The target is a nuclear transport factor 2 family protein from the Terrabacteria group, and the sequence shown may be a single domain of it.

Target sequence: MNNNEELIYKLYTSFQNKDFKAIQSCYHEDATFTDHAFPNLKGKEPSAMWNMLFGNNDHVEITFDSVQADDYTGQARWIAKYPFSQTGRNVTNVIHASFEFKDGKIVKHEEDFDFNKWSRMAFGPIGFLIGWTPFFKKKIQKTADERLVKYIAKHSEYQN

The binder is a nanobody, a single antibody domain that reaches its target through three loops, CDR1 to CDR3. Residues are numbered sequentially along each chain as shown.

Starting design: EVQLVESGGGTVQPGGSLRLSCEVSGTTSKIAETGWDRQAPGKQRELVATIKRDGIINYADSVKGRFAISRDKDKNTVYLEMNNLKPEDTAVYYCDVEPKKRSFFDLFDSWGQGTQVTVSS

Folding the sequences together gives this model.
């Protein structure tokens, strides 16, 4: 297993342990992150997002596999299982991650998952209807950004 | 579920004062923190003040010494007293809450429609 594969293992092991300093240490200072909810995170924002999402002791089960990397790029598959607090419905979200590396750190982190399937699991029948619409996705992105901005304002360790 | 109703906004001259109210109803025992945000036209939403259940208060630097947050537990109401108001305080003010627990990837908050504060001569 090469150093970049070890770095990906460190990231997901740190997710499982909620080790926020270890998560932050995986990212390059110039890192970017993109997924369906957070389309353009930079710098300290990716690690702040993970601290925000894993905080407050809510139950989430993390598993991961298919870790592969070379000197420049990497990939993995991870699964998050959790109850969605607004509806009480159980979510099993399968996420495909891709990475680029610089100086032994993650400099680009992209995640993809079936957004419509996630919406159906989280919201049930209504999620099936609205998950097809771009306005729902934009609503989630707006709410996620507002929450992250507020989170960073309260946590000086993620401020520049 | 928690519902939030903001009130007390209006138009004042520079140097004036306003008192905003946020009436909180529903399952209030699960709230860890209540606060005020604001959003001026064309700007990002910014934190103004928070009060935790244990009484710890935080203010944004831009409002320290001019604004005071307080809570009346009997009425389930959180107040923001705004003194020495400046034109840059012009914004829609929103009350929000932080629950004691969140599930993973819970990106949704309860908030009201906001209340407009305008500071102009």
């Amino acid at each position: 297993m090469n150093n970049n594969e070890e770095l990906i293992y460190k990231l997901y092991t740190s997710f499982q342990n909620k080790d926020f300093k270890a998560i932050q240490s995986c990212y390059h200072e110039d890192a970017t992150f993109t997924d369906h909810a957070f389309p353009n995170l930079k710098g300290k924002e990716p690690s702040a997002m993970w601290n925000m999402l894993f905080g407050n002791n809510d139950h989430v089960e993390i598993t991961f596999d298919s870790v592969q990397a070379d000197d420049y790029t990497g990939q993995a598959r991870w699964i998050a299982k959790y109850p969605f607090s607004q509806t009480g419905r159980n979510v099993t979200n399968v996420i495909h991650a891709s990475f680029e590396f610089k100086d032994g750190k993650i400099v680009k982190h992209e995640e993809d998952f079936d957004f419509n399937k996630w919406s159906r699991m989280a919201f049930g029948p209504i999620g099936f209807l609205i998950g097809w619409t771009p306005f729902f996705k934009k609503k989630i992105q707006k709410t996620a950004d507002e929450r992250l901005v507020k989170y960073i304002a309260k946590h000086s360790e993620y401020q520049n | 579920e928690v519902q939030l109703v903001e009130s007390g906004g209006g138009t004042v001259q520079p140097g004036g004062s306003l008192r905003l109210s946020c009436e909180v109803s529903g399952t209030t025992s699960k709230i860890a923190e209540t606060g005020w945000d604001r959003q001026a036209p064309g700007k990002q939403r910014e934190l103004v003040a928070t009060i935790k259940r244990d009484g710890i208060i935080n203010y944004a630097d831009s409002v320290k010494g001019r604004f005071a947050i307080s809570r009346d537990k009997d009425k389930n109401t959180v107040y923001l007293e705004m003194n020495n108001l400046k034109p840059e305080d012009t914004a829609v003010y929103y009350c929000d809450v932080e629950p004691k627990k969140r599930s993973f990837f819970d990106l949704f908050d309860s908030w009201g429609q906001g209340t407009q504060v305008t500071v102009s001569s």

Every structure here is a computed model, and every verdict on binding is drawn from such models, not from a measurement.

In the starting pose, CDR3 does most of the touching. Binder F104 sits among target L53, F54, V60, W78, A80 and Y82, a largely greasy pocket. Next to it, F105 lies against A37, L53, Y82 and W118, while L107 meets F38 and A144. F108 covers F84, Q86, F123 and I140. Polar contacts surround this core: S103 and D106 hydrogen-bond around S85, D96 forms a salt bridge with K150, and E33 in CDR1 forms one with K154. R102 lies along target R147, even though both carry positive charge. This is the first working design, the one each substitution is made on until something replaces it.

Trial 1 changes two CDR3 residues, R102D + F104Y. Should the pair go into the affinity-maturation round?

Prediction: No; it seems to undermine binding severely, so the working design stays. R102 lies against target R147, and F104 fills the pocket around L53 and Y82. With both changed, the model no longer settles on a trustworthy placement, so there are no new contacts to read. Tyrosine's added hydroxyl may sit poorly among nonpolar side chains, but the pair cannot show which substitution does the harm.

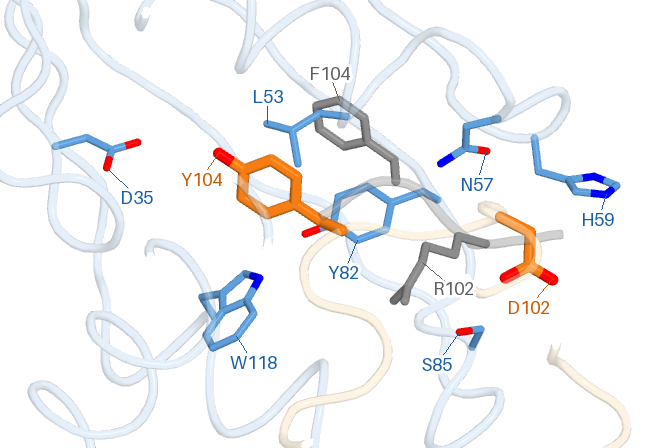
R102D + F104Y, with the old side chains in gray, the new ones in orange and target residues including L53, Y82, S85 and W118 in blue. Dashes in these pictures mark polar contacts in a single prediction; the text follows the consensus of the predictions, so the two can differ.

Trial 2 pairs K100D with F108T, both in CDR3. How does the result compare with the working design?

Prediction: It probably matches the reference, so nothing is carried forward. K100 makes only slight contact with target N56; D100 forms a hydrogen bond to N56 through its own backbone. F108 covers F84, Q86, F123 and I140, and T108 keeps only Q86. The smaller threonine gives up much nonpolar contact at little apparent cost. Perhaps this edge of the interface matters less than the pocket, or perhaps the change at 100 compensates.

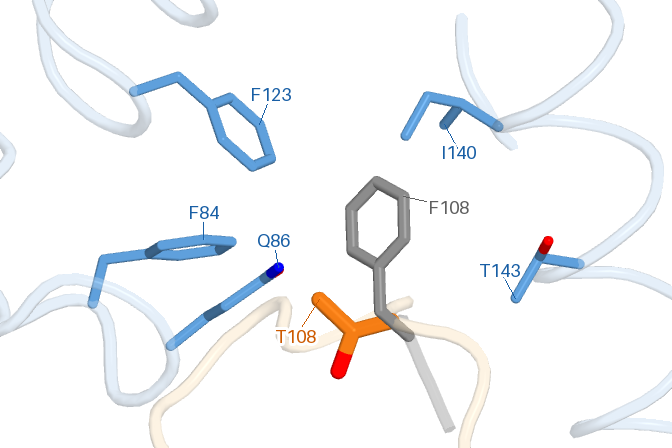
F108T beside target F84, Q86, F123, I140 and T143.

Suppose you need a binder at least as good as the working design. Does trial 3, R102P alone, clear that bar?

Prediction: No, it falls well short, and R102 stays. The arginine's long side chain rests on target R147 despite the matching charges. The proline variant has no reliable modelled pose. A likely reason is that proline's short, rigid ring cannot replace that long, flexible chain.

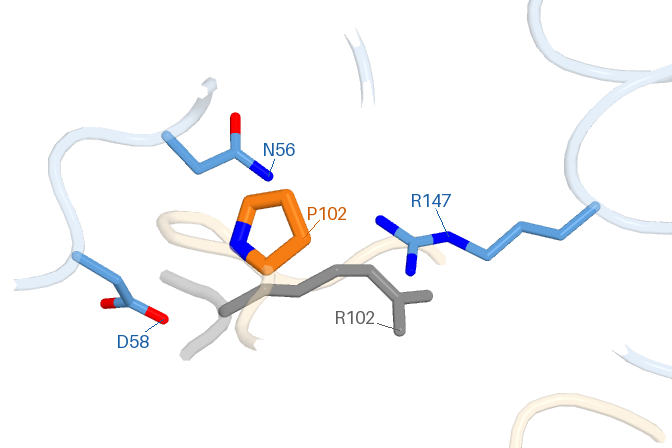
R102P laid onto the earlier design's pose, near target N56, D58 and R147.

Trial 4 is F105W, which swaps one aromatic residue for a larger one in CDR3. Should it go into the affinity-maturation round?

Prediction: Optional; binding seems unaffected, and the working design keeps F105. The phenylalanine touches A37, L53, Y82 and W118. The tryptophan holds on to A37 and W118, gives up L53 and Y82, and reaches F113. The exchange looks roughly even, probably because both side chains are aromatic and suit a surface rich in rings.

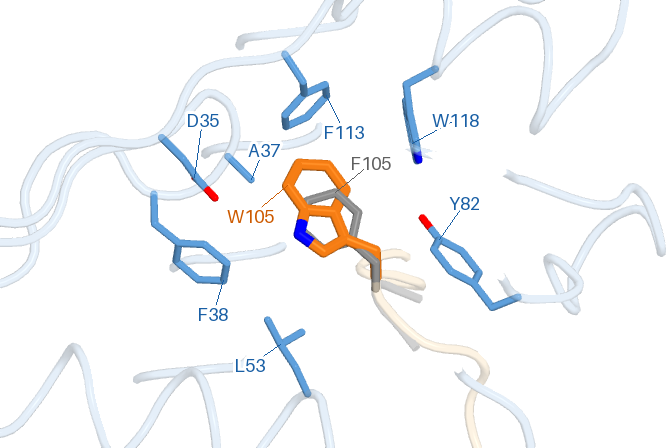
F105W among target A37, L53, Y82, F113 and W118.

Trial 5 is D106W, replacing a small acid in CDR3 with a large aromatic. How does it compare with the working design?

Prediction: It probably underperforms the reference, so D106 stays. The aspartate's side chain hydrogen-bonds with target S85 and Q86, and its backbone bonds to R147. The tryptophan version gives no dependable pose. Tryptophan is much bulkier and carries no charge, which may be a poor exchange at so polar a spot.

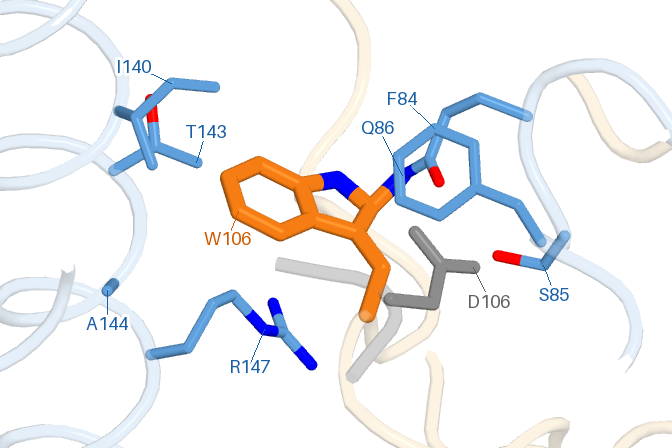
D106W near target S85, Q86, A144 and R147.

Does trial 6, F104I, give you a binder at least as good as the working design?

Prediction: No, it falls far short, and F104 is kept. The phenylalanine touches six target residues, from L53 and F54 through to A80 and Y82. With isoleucine there, the model finds no convincing placement. Isoleucine is greasy too, so nonpolar character alone does not seem to be enough; the likely loss is the flat aromatic ring and the space it fills.

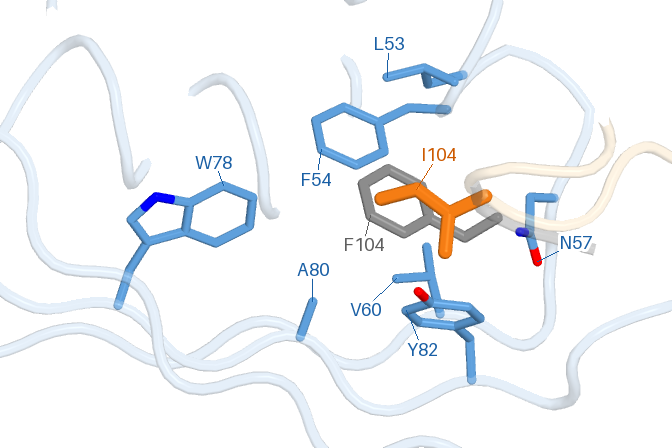
F104I in the pocket formed by target L53, F54, V60, W78, A80 and Y82.

Trial 7 returns to position 106 with D106Y. Tyrosine is large, but it has a hydroxyl that can hydrogen-bond. Should it go into the affinity-maturation round?

Prediction: No; it seems to undermine binding by a wide margin. The aspartate's bonds to S85 and Q86 are again what is at stake, and again no firm pose emerges. Since tyrosine can still hydrogen-bond, the trouble may lie in its size or its missing negative charge. D106 remains.

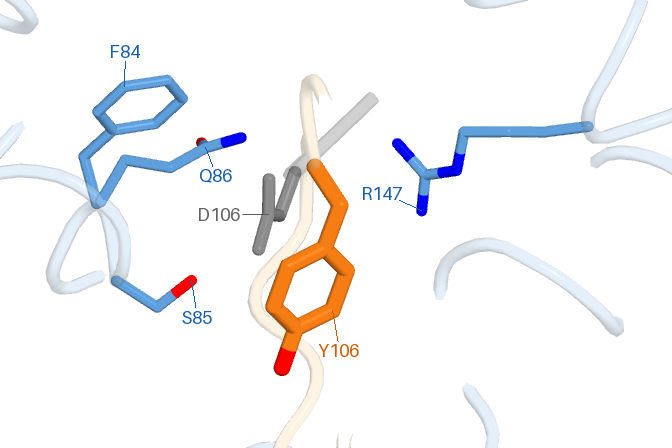
D106Y near target F84, S85, Q86 and R147.

Trial 8 joins R102G + F104Y. How does the pair compare with the working design?

Prediction: It probably underperforms the reference by a large margin, so neither substitution is kept. Glycine removes the whole side chain that rests on target R147, while tyrosine brings a polar group to the pocket. The pose is lost here too. Either change could contribute, and the pair does not separate them.

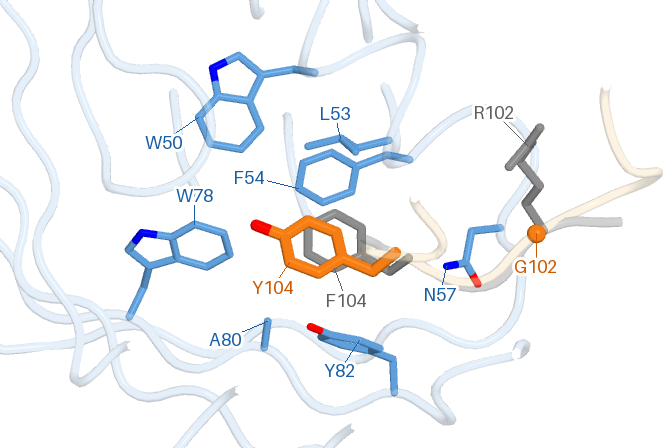
F104Y, from the pair with R102G, near target L53, F54, W78, A80 and Y82.

Trial 9 combines P99E + S103W, both in CDR3. Does this variant at least equal the working design?

Prediction: No, it falls far short, and both original residues stay. P99 only grazes target N56. S103 does more: its side chain hydrogen-bonds to S85 and to the backbone of P83 and S85, and it sits against F84. The model cannot place the variant with confidence. Tryptophan is far larger than serine and may not fit in this close contact, though the blame cannot be assigned to one substitution.

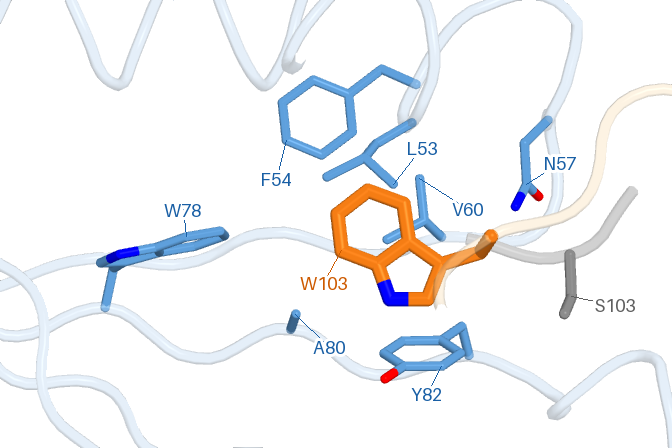
S103W, from the pair with P99E, with target L53, F54, V60 and Y82 among the residues drawn.

Trial 10 brings back F105W, now joined by N58V in CDR2. Should this pair go into the affinity-maturation round?

Prediction: Yes; it seems to boost binding strongly, and both substitutions enter the working design. N58 has no steady target contact, whereas V58 rests against K154. W105 touches A37, Y82, F113 and W118. Nearby, the framework residue Q44 gains a hydrogen bond to D145. F105W alone made no difference on this same background, so the gain points to N58V or to the two acting together. N58V is never tested alone, which leaves that open.

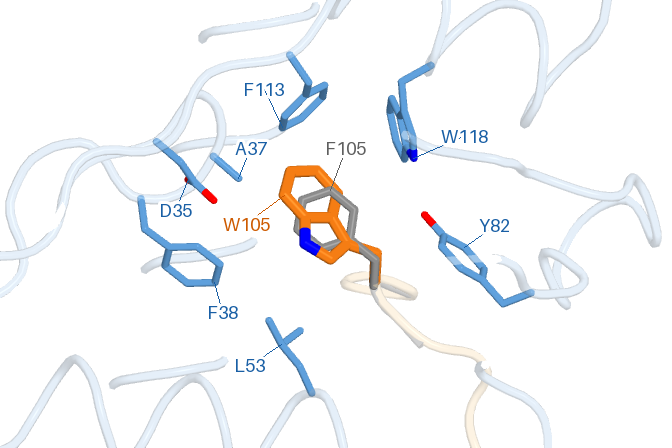
F105W, from the pair with N58V, among target A37, L53, Y82, F113 and W118.

Trial 11 applies F104Y + L107S to the new working design. How does the pair compare?

Prediction: It probably underperforms the reference by a wide margin, so F104 and L107 stay. F104 still fills its pocket, and L107 touches target F38 and A144. No settled pose survives the double change. Both substitutions add a hydroxyl where the binder had a purely nonpolar side chain, a plausible cause, but their effects cannot be told apart.

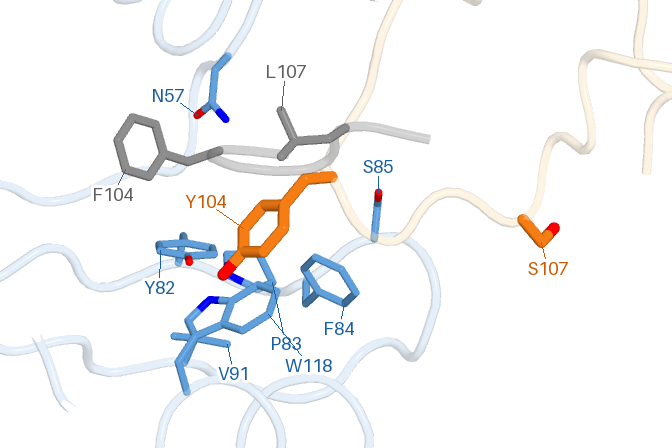
F104Y + L107S laid onto the earlier design's pose, near target Y82, F84, S85 and W118.

Trial 12 is D96A, at the start of CDR3, where the aspartate forms a salt bridge with target K150. Does the variant at least match the working design?

Prediction: Yes, and it surpasses it, so A96 is carried forward. The alanine scarcely meets K150, and that salt bridge is gone. Elsewhere, E98 forms a salt bridge with K154, and the backbone of W105 bonds with that of L53. Other contacts disappear, including a hydrogen bond from K52 to the backbone of K154. The new contacts may more than repay the lost ones, but the contacts alone do not settle it.

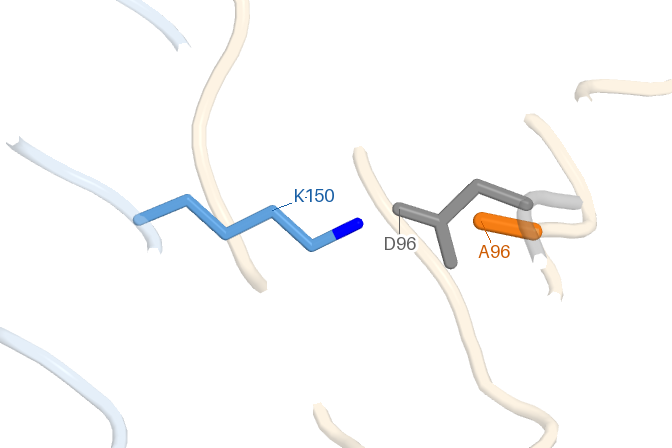
D96A beside target K150.

Trial 13 is F104L, another nonpolar residue for the pocket. Should it go into the affinity-maturation round?

Prediction: No; it seems to undermine binding, and F104 stays. This time a pose can be read. Leucine keeps L53, F54 and Y82 but loses V60 and A80, along with the backbone bond between W105 and L53. The smaller, ringless side chain probably fills the pocket less completely.

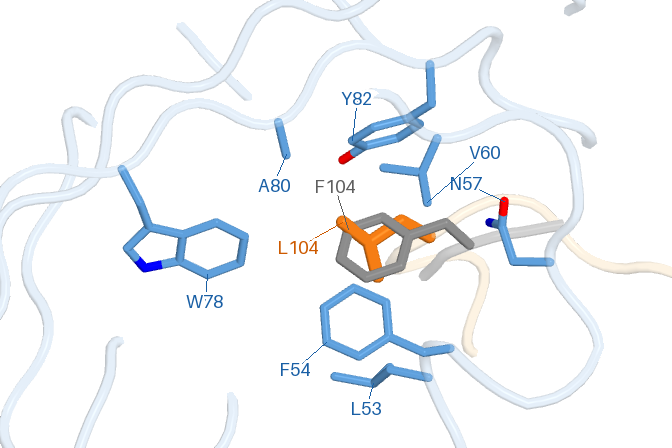
F104L in the pocket with target L53, F54, V60, A80 and Y82.

Trial 14 is L107I, a swap between two nonpolar side chains of equal size but different branching. How does it compare with the working design?

Prediction: It probably outperforms the reference, so I107 is carried forward. L107 touches A144 and R147; I107 keeps both and adds T143. The backbones of R102 and N56 bond again, while the backbone bond from D106 to R147 is lost. The different branching may suit this patch better, but the contact changes are modest and explain the gain only in part.

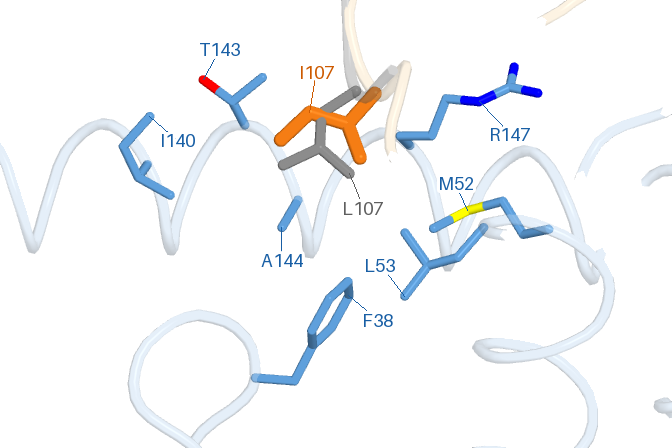
L107I near target F38, T143, A144 and R147.

Trial 15 is R102F, which puts an aromatic ring beside target R147. Does it at least equal the working design?

Prediction: No, it falls far short, and R102 stays. The arginine rests on R147, and its backbone hydrogen-bonds with N56. Phenylalanine removes the awkward like charge, yet the pose becomes unreliable. Phenylalanine's backbone could in principle make the same bonds, so the likelier loss is arginine's long, flexible side chain.

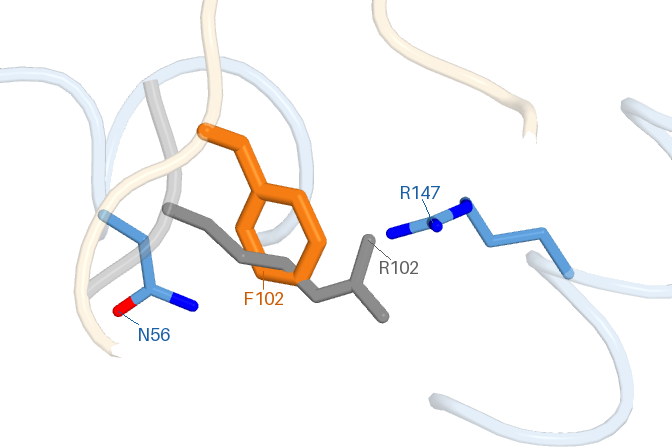
R102F near target N56 and R147.

With the trials complete, the overall best is the working design from trial 14. It carries N58V, F105W, D96A and L107I, and is predicted to be far better than the starting design, with a confidently modelled interface.

Final design: EVQLVESGGGTVQPGGSLRLSCEVSGTTSKIAETGWDRQAPGKQRELVATIKRDGIIVYADSVKGRFAISRDKDKNTVYLEMNNLKPEDTAVYYCAVEPKKRSFWDIFDSWGQGTQVTVSS

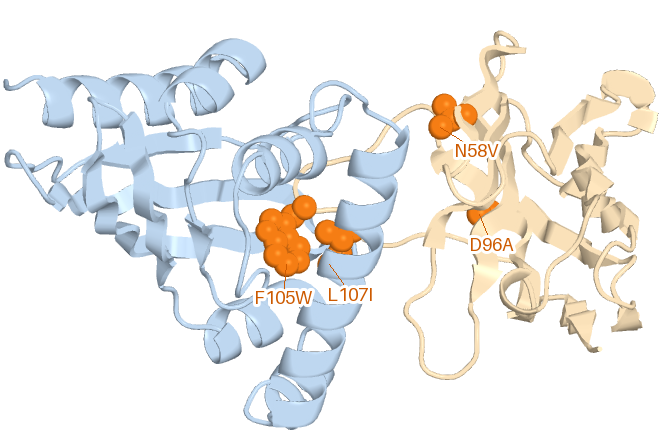
The whole final complex, with the target in pale blue, the binder in pale orange and the side chains that differ from the start as orange spheres.

What do the predictions favor against this target? Above all, a phenylalanine at 104, in the pocket of L53, F54, V60, A80 and Y82. Isoleucine and leucine each lose on their own, and tyrosine fails every time, though always alongside another substitution. Position 105 wants a large aromatic: phenylalanine and tryptophan are equal when swapped alone, and tryptophan features in the large gain with N58V. Valine at 58 is promising but unproven, especially as it has no listed contact in the final model.

Position 102 favors arginine, despite R147 nearby. Proline and phenylalanine fail alone, and aspartate and glycine fail alongside F104Y. Position 106 favors aspartate, whose side chain bonds with S85; bulky aromatics do badly there. A small serine at 103 also looks worth keeping, though tryptophan was tried only together with P99E. Position 107 favors a nonpolar side chain, with isoleucine ahead of leucine; serine's failure there is clouded by its partner. Position 108 seems more forgiving, since threonine holds level when paired with K100D.

Around the edge, target K150, K154 and R147 suit acidic partners, and the final model supplies them through E33, D37, E98 and D109. Not every acid earns its place, however: alanine beats aspartate at 96. The things to avoid are a polar group or a poorly filling side chain in the 104 pocket, bulk at 106, and the loss of arginine at 102.